This site on the endonuclease poses two chemical problems at once. A binder has to meet an exposed strand edge, with backbone groups to pair and nonpolar side chains to cover, while also accommodating a neighbouring polar surface where positive and negative charges are mixed. All structures and outcomes described here are computed predictions, with no experiment behind them.

Target sequence: MENWEDLVKGGAYSCEAQTAWMHSLRPKTAYIEFVFNQGDKKHRLFDLLAHHESTRTVGVKPGNGYGNTRDKAVKHRFAYDRDIVDAIEELGAFFPDIKSKNQWTQLGDVDVVFLDKRGRTLGATVTHERMIVVPSD

Starting minibinder, 70 residues: PRARPFFAGSDQIHPLPPDPEEITEEEAERDRERALRRDRDRDEGRRRITLRDPDDGKIYRYTVEVKAAQ

Here is the predicted structure of the unmutated complex.
């Protein structure tokens, strides 16, 4: 299994590297938080998670993630579950491959934050920039 | 602890430069709108990004030198 940094250097980086990065966070991830920057009330993520997230939703509140500030943004926090990771992958990861002309995957204008059990950020996306943010040591 | 951006199309994780500019929510929204209209063709150079710091809740503008992958 290649780590995500090697996949970037190999040029097969966009979706595969994003997936590898997400998997690298798994051992410490306690919560996954989706920041719906447009305040979506309907979203395919909700449909995919209906069978699973209903048992582990931690909270829903207004607020912004790392990427942008919109007064409409809404945060949905879930306890970590593999089904959430699978849903992200089914939606096409966090943002499109660099070669794609599309602005968004099926996830859309949504930032994703991975949190440890103390609520500290392990990593986050800034989707409209096609960027992830990792903590410094 | 500092955040380090990694951009699609880049092969490096970059440290955030020191001394970012604190900006308002209105300025951040304008930066976001500009970013959404940005040509997605691969360009090298300085990129302005906007990040909200989770520790203090303030919004900072950073200028990051981006190098295309390969």
């Amino acid at each position: 299994m290649e780590n995500w940094e090697d996949l970037v250097k190999g040029g097969a980086y966009s979706c595969e590297a994003q997936t590898a990065w997400m998997h690298s966070l798994r051992p410490k991830t306690a919560y996954i938080e989706f920041v719906f920057n447009q305040g979506d009330k309907k979203h395919r993520l909700f449909d995919l998670l209906a069978h699973h997230e209903s048992t582990r939703t931690v909270g829903v509140k207004p607020g912004n993630g790392y990427g942008n500030t919109r007064d409409k943004a809404v945060k949905h926090r879930f306890a970590y579950d593999r089904d959430i990771v699978d849903a992200i992958e089914e939606l096409g990861a966090f943002f499109p491959d660099i070669k794609s002309k599309n602005q968004w995957t099926q996830l859309g204008d949504v930032d994703v934050v991975f949190l440890d059990k103390r609520g500290r950020t392990l990593g986050a996306t800034v989707t409209h920039e096609r960027m992830i943010v990792v903590p410094s040591d | 602890p500092r955040a380090r951006p990694f951009f699609a199309g880049s092969d490096q994780i970059h440290p955030l430069p020191p001394d970012p500019e604190e900006i308002t929510e209105e300025e951040a929204e304008r930066d976001r709108e500009r970013a959404l209209r940005r040509d997605r063709d691969r360009d090298e150079g300085r990129r302005r990004i906007t990040l909200r710091d989770p520790d203090d809740g303030k919004i900072y503008r950073y200028t990051v030198e981006v190098k295309a992958a390969q």

Target residues are labelled as such; all others belong to the binder. At the start, binder strand 1 and its flanking loops pair with the backbone of target Arg130, Ile132, Val134 and Ser136. Helix 1 faces target Arg70, Trp104, Asp109 and His128, while strand 2 reaches target Tyr66 and Met131. Each round mutates the working design, the best so far, and is compared with it.

## Round 1: positions 52 and 54

The pair p.Arg52Thr + p.Pro54Ala scores below the starting design and is dropped. On strand 2, Thr52 keeps the backbone pairing with target Tyr66 but exchanges packing against target Asn64 for a hydrogen bond to the target Asn68 backbone. Loop residue Ala54 still meets target Tyr66. Glu29 also loses its salt bridge with target Arg70, so the cost may be distributed.

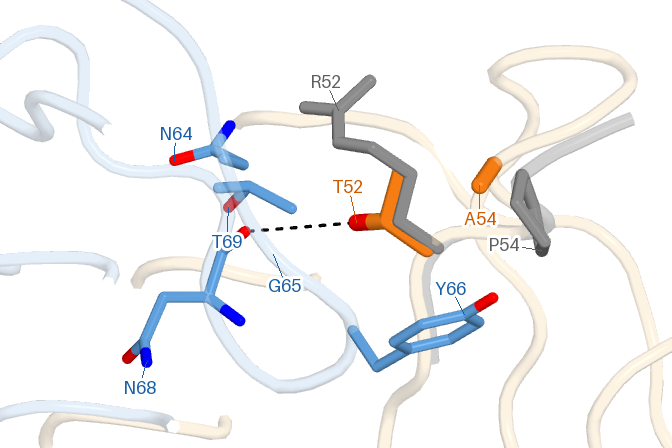
The p.Arg52Thr + p.Pro54Ala site near target Asn64, Tyr66 and Asn68, with old side chains gray, new ones orange and target residues blue. Throughout, dashed lines are the polar contacts of just the one model drawn; some don't hold up in repeat predictions, and the text doesn't count them.

## Round 2: position 36

With p.Leu36Pro, predicted binding is greatly reduced. Leu36, in helix 1, rests against target Trp104 and His128, whereas the variant cannot be placed reliably on the target. Proline lacks a backbone amide hydrogen and may distort the helix as well as removing that packing.

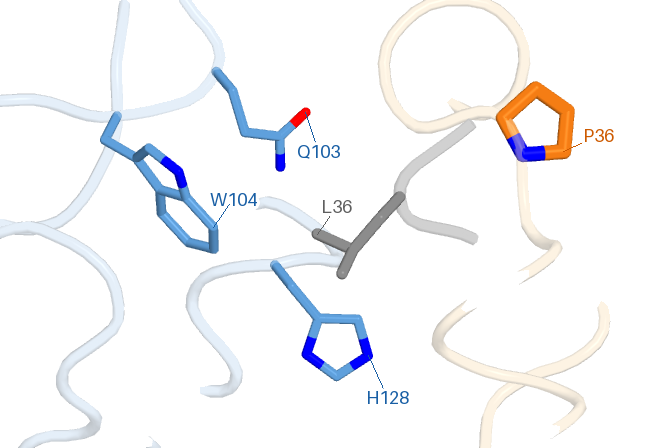
The p.Leu36Pro variant laid onto the earlier pose, beside target Gln103, Trp104 and His128.

## Round 3: positions 3 and 5

The variant p.Ala3Tyr + p.Pro5Val is predicted to bind better and becomes the working design. On strand 1, Ala3 reaches only target Val133; Tyr3 also covers target Pro135 and Tyr66, hydrogen bonding to the latter. Val5 keeps proline's contact with target Met131 and adds target Val133. Broader nonpolar coverage and valine's preference for strands plausibly help, though the mutations' shares cannot be separated.

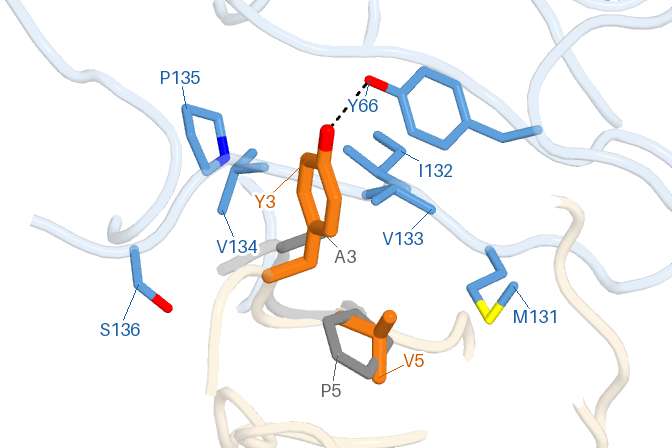
The p.Ala3Tyr + p.Pro5Val site with target Tyr66, Met131, Val133 and Pro135.

## Round 4: positions 25 and 52

Predicted binding is essentially unchanged by p.Glu25Gly + p.Arg52Phe, and neither is kept. Phe52 retains arginine's contacts and adds packing against target Gly65, Tyr66 and Asn68. Helix position 25 only grazes the target either way. The added packing may be worth little, or glycine's flexibility may offset it.

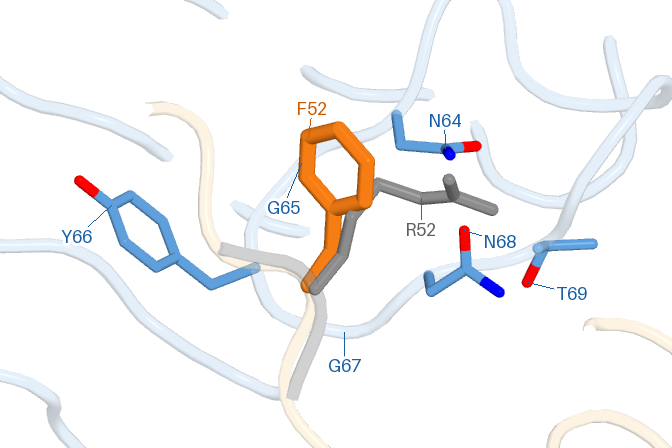
The p.Arg52Phe site along the target loop from Asn64 to Thr69.

## Round 5: positions 36 and 49

Together, p.Leu36Ser + p.Ile49Glu score far below the working design. Ser36 gives up leucine's packing against target Trp104 and His128. On strand 2, Glu49 still meets target Met131 but brings negative charge near target Glu129, whose salt bridge with Arg38 disappears. Lost packing and repulsion could both contribute.

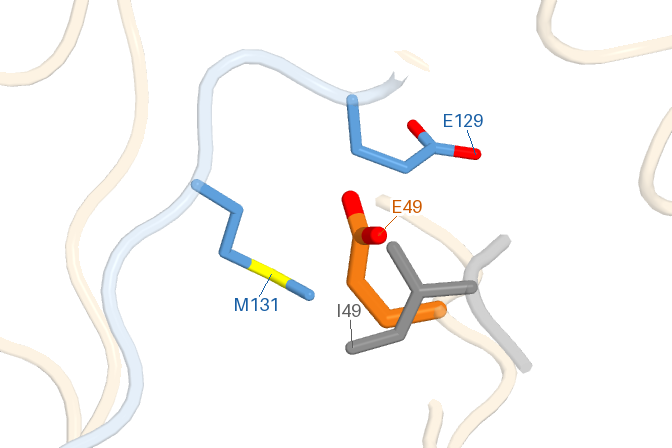
The p.Ile49Glu site beside target Glu129 and Met131.

## Round 6: positions 7 and 11

The combination p.Phe7Tyr + p.Asp11Val is predicted to bind worse. Tyr7 stays against target Met131 but lacks the hydrogen bond from the Phe7 backbone to target Tyr13. In the loop, Val11 loses aspartate's faint contact with target Val8 and Gly10. Either mutation could be responsible.

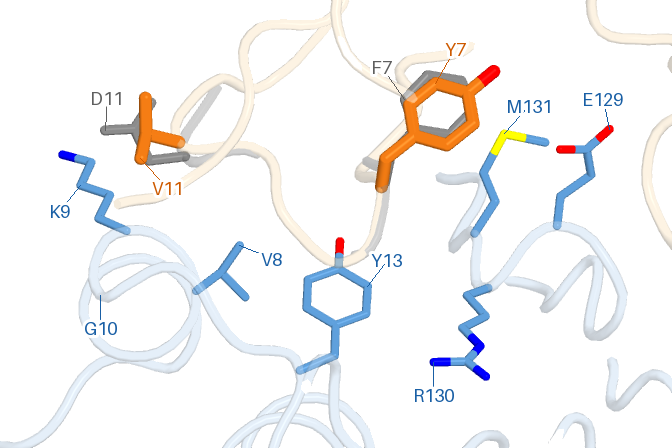
The p.Phe7Tyr + p.Asp11Val site with target Val8, Gly10, Tyr13 and Met131.

## Round 7: positions 10 and 28

Predicted binding is reduced with p.Ser10Asp + p.Ala28Pro. Both positions are marginal to the interface before and after, yet Gly9 loses its backbone bond to target Gly11, and Glu29 leaves target Arg70 and lies near like-charged target Glu129. Aspartate may shift the loop, and proline may bend helix 1.

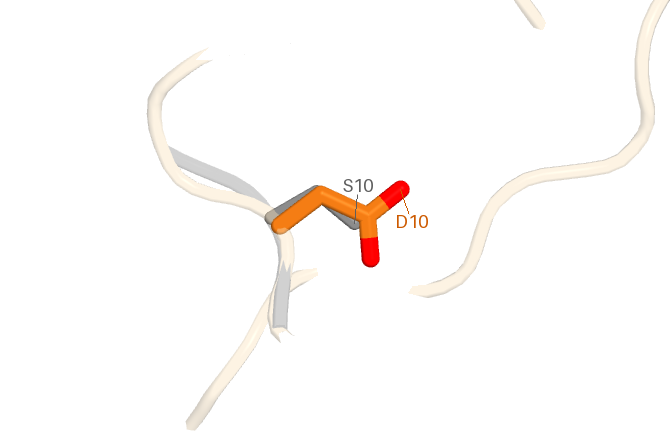
The p.Ser10Asp site, with no target residue close enough to draw.

## Round 8: position 5

On its own, p.Val5Arg scores below the working design. Arg5 makes a backbone hydrogen bond with target Val134 but abandons valine's packing against target Met131 and Val133. Tyr3 also comes off target Tyr66 and Val133. A long, charged side chain seems to upset the seating of strand 1 on this nonpolar patch.

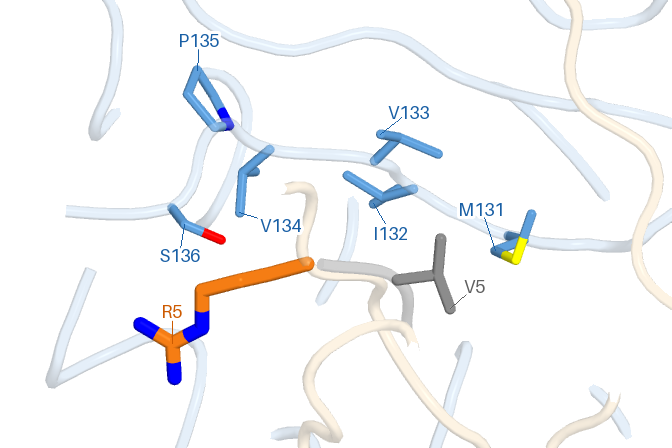
The p.Val5Arg site along target Met131 to Ser136.

## Round 9: position 65

The mutation p.Glu65Asp leaves predicted binding about the same and is not retained. Neither side chain at this strand 3 position holds a target contact, and the charge is conserved. Gly9 loses its backbone bond to target Gly11 without evident cost, suggesting that this bond is dispensable.

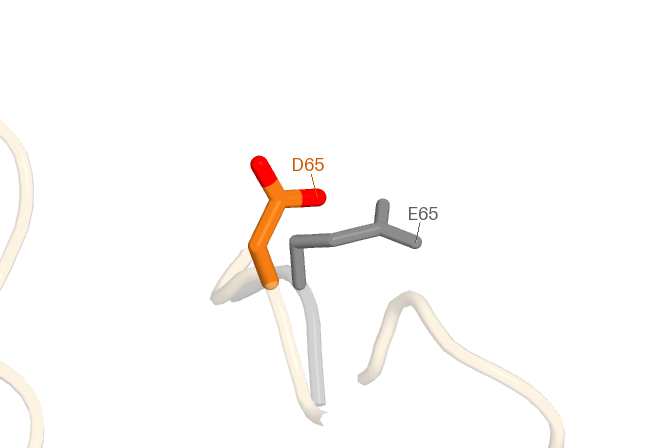
The p.Glu65Asp site, with no target residue in drawing range.

## Round 10: position 24

With p.Thr24Asp, the variant scores about level with the working design, which stands. This loop position remains off the interface. Glu26 replaces Glu29 as the salt-bridge partner of target Arg70, so the two glutamates may be able to substitute for each other.

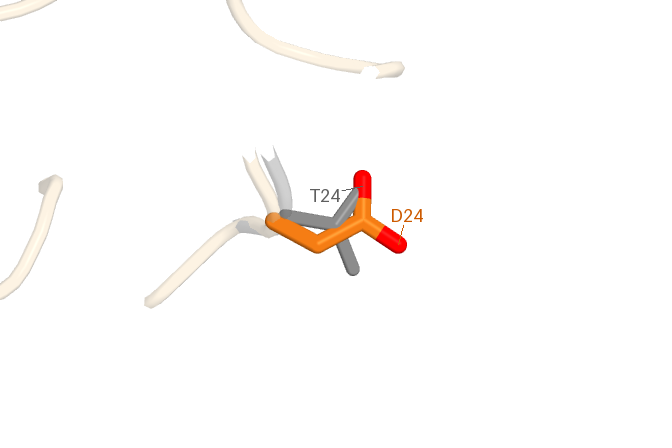
The p.Thr24Asp site, with no target residue near enough to show.

## Round 11: position 14

Predicted binding is effectively unchanged by p.His14Leu, so histidine stays. Neither residue at this loop position engages the target steadily. Arg52 and Ile59 gain contacts with target Asn68 while Leu36 leaves target His128, with no apparent net effect.

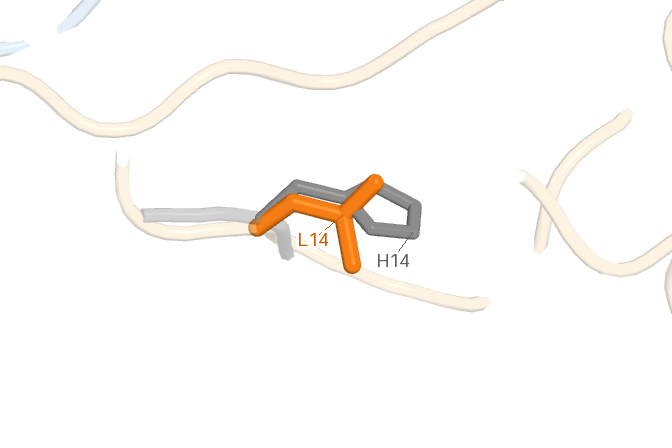
The p.His14Leu site, too far from target residues for any to be drawn.

## Round 12: positions 9 and 32

The pair p.Gly9Gln + p.Arg32Ser is predicted to bind far worse. From helix 1, Arg32 forms a salt bridge with target Asp109 and lies against target His128; the short serine only skims the surface. Gln9 trades glycine's backbone bond to target Gly11 for packing against target Ile98. Losing arginine is a plausible cause, but the loop may also need glycine's flexibility.

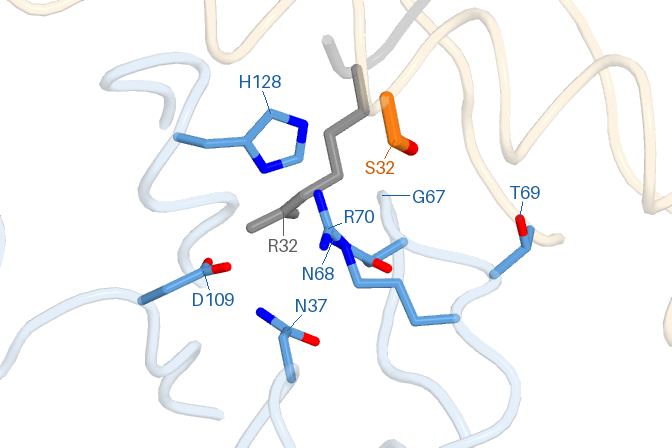
The p.Arg32Ser site among target Asn68, Arg70, Asp109 and His128.

## Round 13: positions 10 and 29

The variant p.Ser10Tyr + p.Glu29Trp scores below the working design. Trp29 still lies against target Arg70 but cannot form glutamate's salt bridge, and Tyr10 loses serine's light contact with target Val8 and Gly11. The missing charge pair may matter, although neither mutation is isolated.

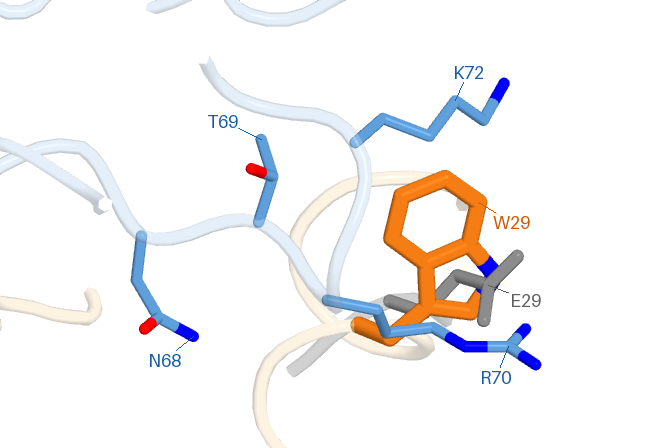
The p.Glu29Trp site near target Asn68, Thr69, Arg70 and Lys72.

## Round 14: positions 6 and 13

Introducing p.Phe6Glu + p.Ile13Glu reduces predicted binding. Phe6, on strand 1, fills a patch formed by target Trp4, Val8, Tyr13, Ile132 and Val134. Glu6 keeps the backbone pairing and hydrogen bonds to target Tyr13, but packs only against target Trp4 and Ile132. Glu13 loses isoleucine's contact with target Trp4. Carboxylates probably suit this greasy surface poorly.

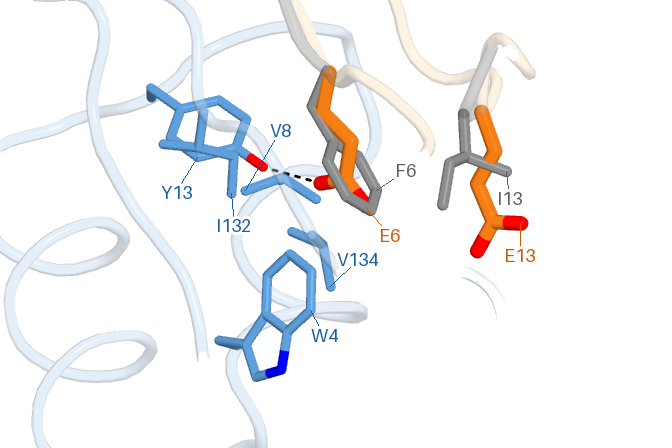
The p.Phe6Glu + p.Ile13Glu site with target Trp4, Val8, Tyr13, Ile132 and Val134.

## Round 15: position 1

The mutation p.Pro1Lys scores above the working design and is carried forward. Pro1 has no stable target contact, and Lys1 merely brushes target Pro135, so direct contacts hardly explain the gain. It may be indirect: Glu26 gains a salt bridge with target Arg70, and Arg40 a hydrogen bond to the target Lys101 backbone.

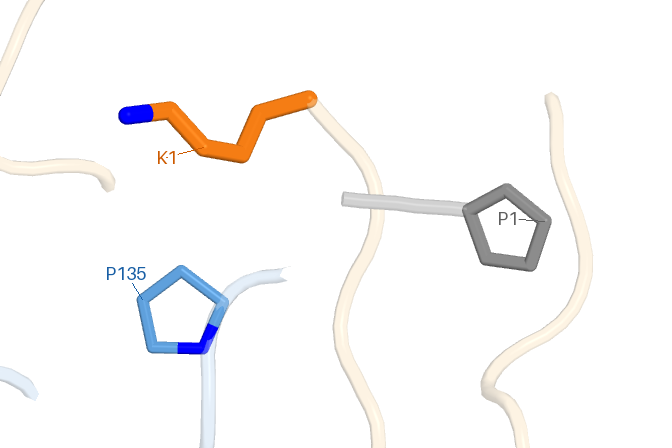
The p.Pro1Lys site near target Pro135, with the old binder laid onto the new pose.

## Round 16: positions 3 and 36

With p.Tyr3Trp + p.Leu36Thr, the design is predicted to bind worse. Trp3 keeps tyrosine's packing partners and adds target Thr121 and Val134. Thr36 loses leucine's hold on target Trp104 and only grazes target His128, and the contacts newly gained by Glu26 and Arg40 vanish. These losses may outweigh the larger ring's coverage, but tryptophan's own effect is unknown.

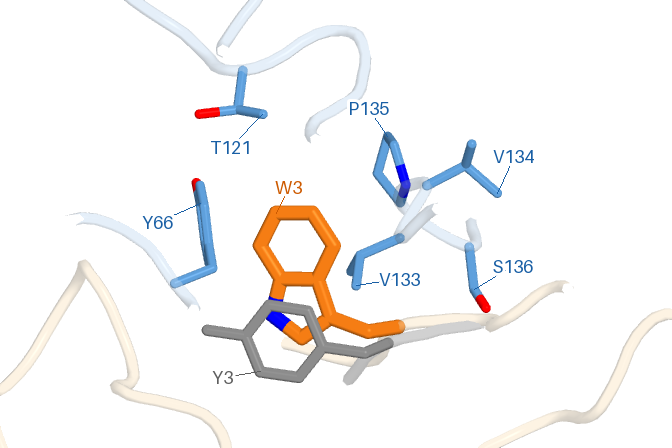
The p.Tyr3Trp site among target Tyr66, Thr121, Val133 and Pro135.

## Round 17: positions 5 and 25

Predicted binding is sharply reduced by p.Val5Lys + p.Glu25Trp. Lys5 forms a salt bridge with target Glu5 in place of valine's packing against target Met131 and Val133. Trp25 keeps contact with target Arg70 and adds target Thr69, while Glu26 loses its salt bridge. As in round 8, charge seems a poor substitute for packing at position 5, though Trp25 may share the cost.

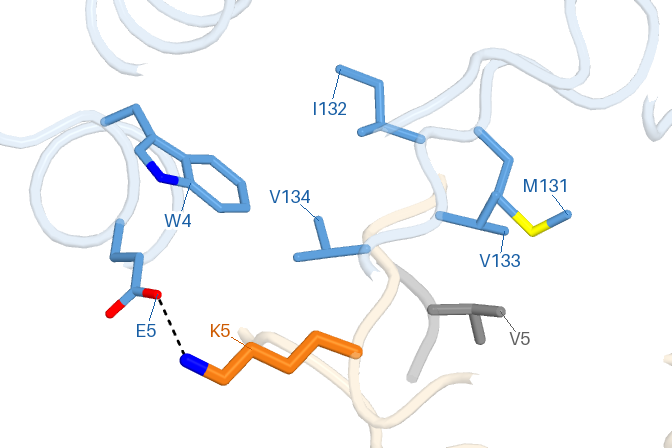
The p.Val5Lys site with target Glu5, Met131 and Val133.

## Round 18: positions 7 and 25

The combination p.Phe7Gln + p.Glu25Ile scores below the working design. Gln7 keeps contact with target Met131 and adds hydrogen bonding to target Glu129; Ile25 remains against target Arg70, now without a complementary charge. Arg40 loses its bonds to the backbone of target Ser100 and Lys101. The new polar contacts apparently do not compensate, and the cause remains unresolved.

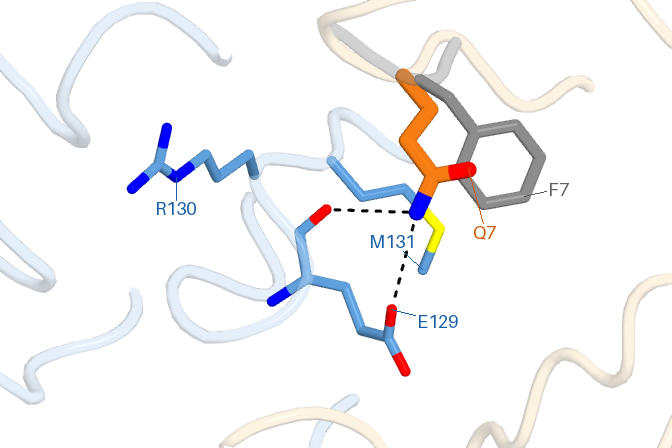
The p.Phe7Gln site beside target Glu129, Arg130 and Met131.

## Round 19: positions 14 and 43

Predicted binding is improved by p.His14Leu + p.Asp43Ile, and both are kept. Loop residue Asp43 scarcely reaches target Ile98, whereas Ile43 packs against it, matching one nonpolar side chain with another. Position 14 stays off the interface. Since p.His14Leu alone is neutral in round 11, Ile43 is the likelier contributor, although that comparison uses an earlier working design.

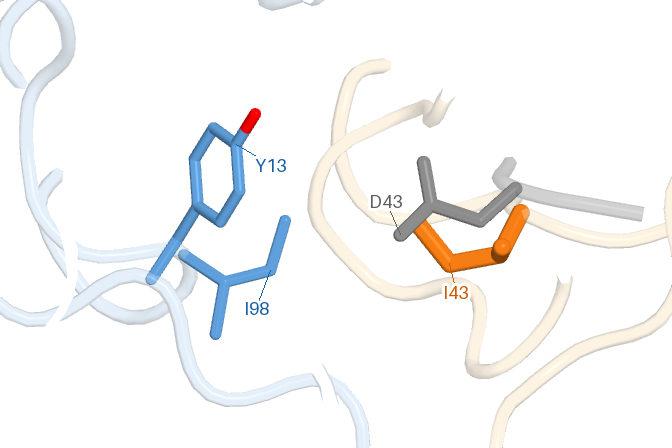
The p.Asp43Ile site with target Tyr13 and Ile98.

## The resulting design

The best design carries p.Pro1Lys + p.Ala3Tyr + p.Pro5Val + p.His14Leu + p.Asp43Ile. It scores far above the start, and its interface is predicted with confidence.

Final sequence: KRYRVFFAGSDQILPLPPDPEEITEEEAERDRERALRRDRDRIEGRRRITLRDPDDGKIYRYTVEVKAAQ

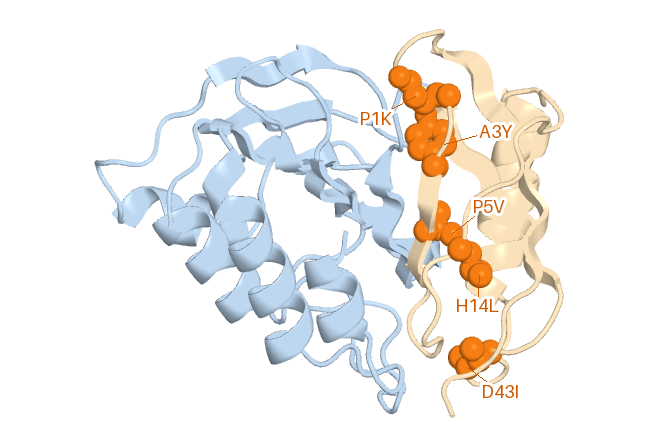
The whole final complex, with the target pale blue, the binder pale orange and side chains that differ from the start as orange spheres.

## What the predictions favor

The predictions favor a binder strand that pairs with the backbone from target Arg130 to Ser136 and covers the nonpolar side chains alongside it. That means tyrosine at position 3 against target Tyr66 and Pro135, a compact hydrophobic residue at 5 over target Met131 and Val133, and phenylalanines at 6 and 7, facing target Trp4 and Met131 respectively.

Beyond the strand, they favor leucine at 36 against target Trp104 and probably a nonpolar residue at 43 against target Ile98. The polar surface appears best served by Arg32 opposite target Asp109 and a glutamate at 26 or 29 opposite target Arg70. Lysine at position 1 is favored for unclear reasons, while the single mutations at 14, 24 and 65 make little difference.

The predictions argue against proline in helix 1, long positive side chains at 5, small polar residues at 36, and acidic residues facing target Trp4 or Glu129. Of these, only Pro36 and Arg5 are isolated by single mutations; the rest are inferred from pairs. Across these rounds, variants that give up nonpolar packing at positions 5 or 6 are predicted to bind worse even when they gain a hydrogen bond or salt bridge.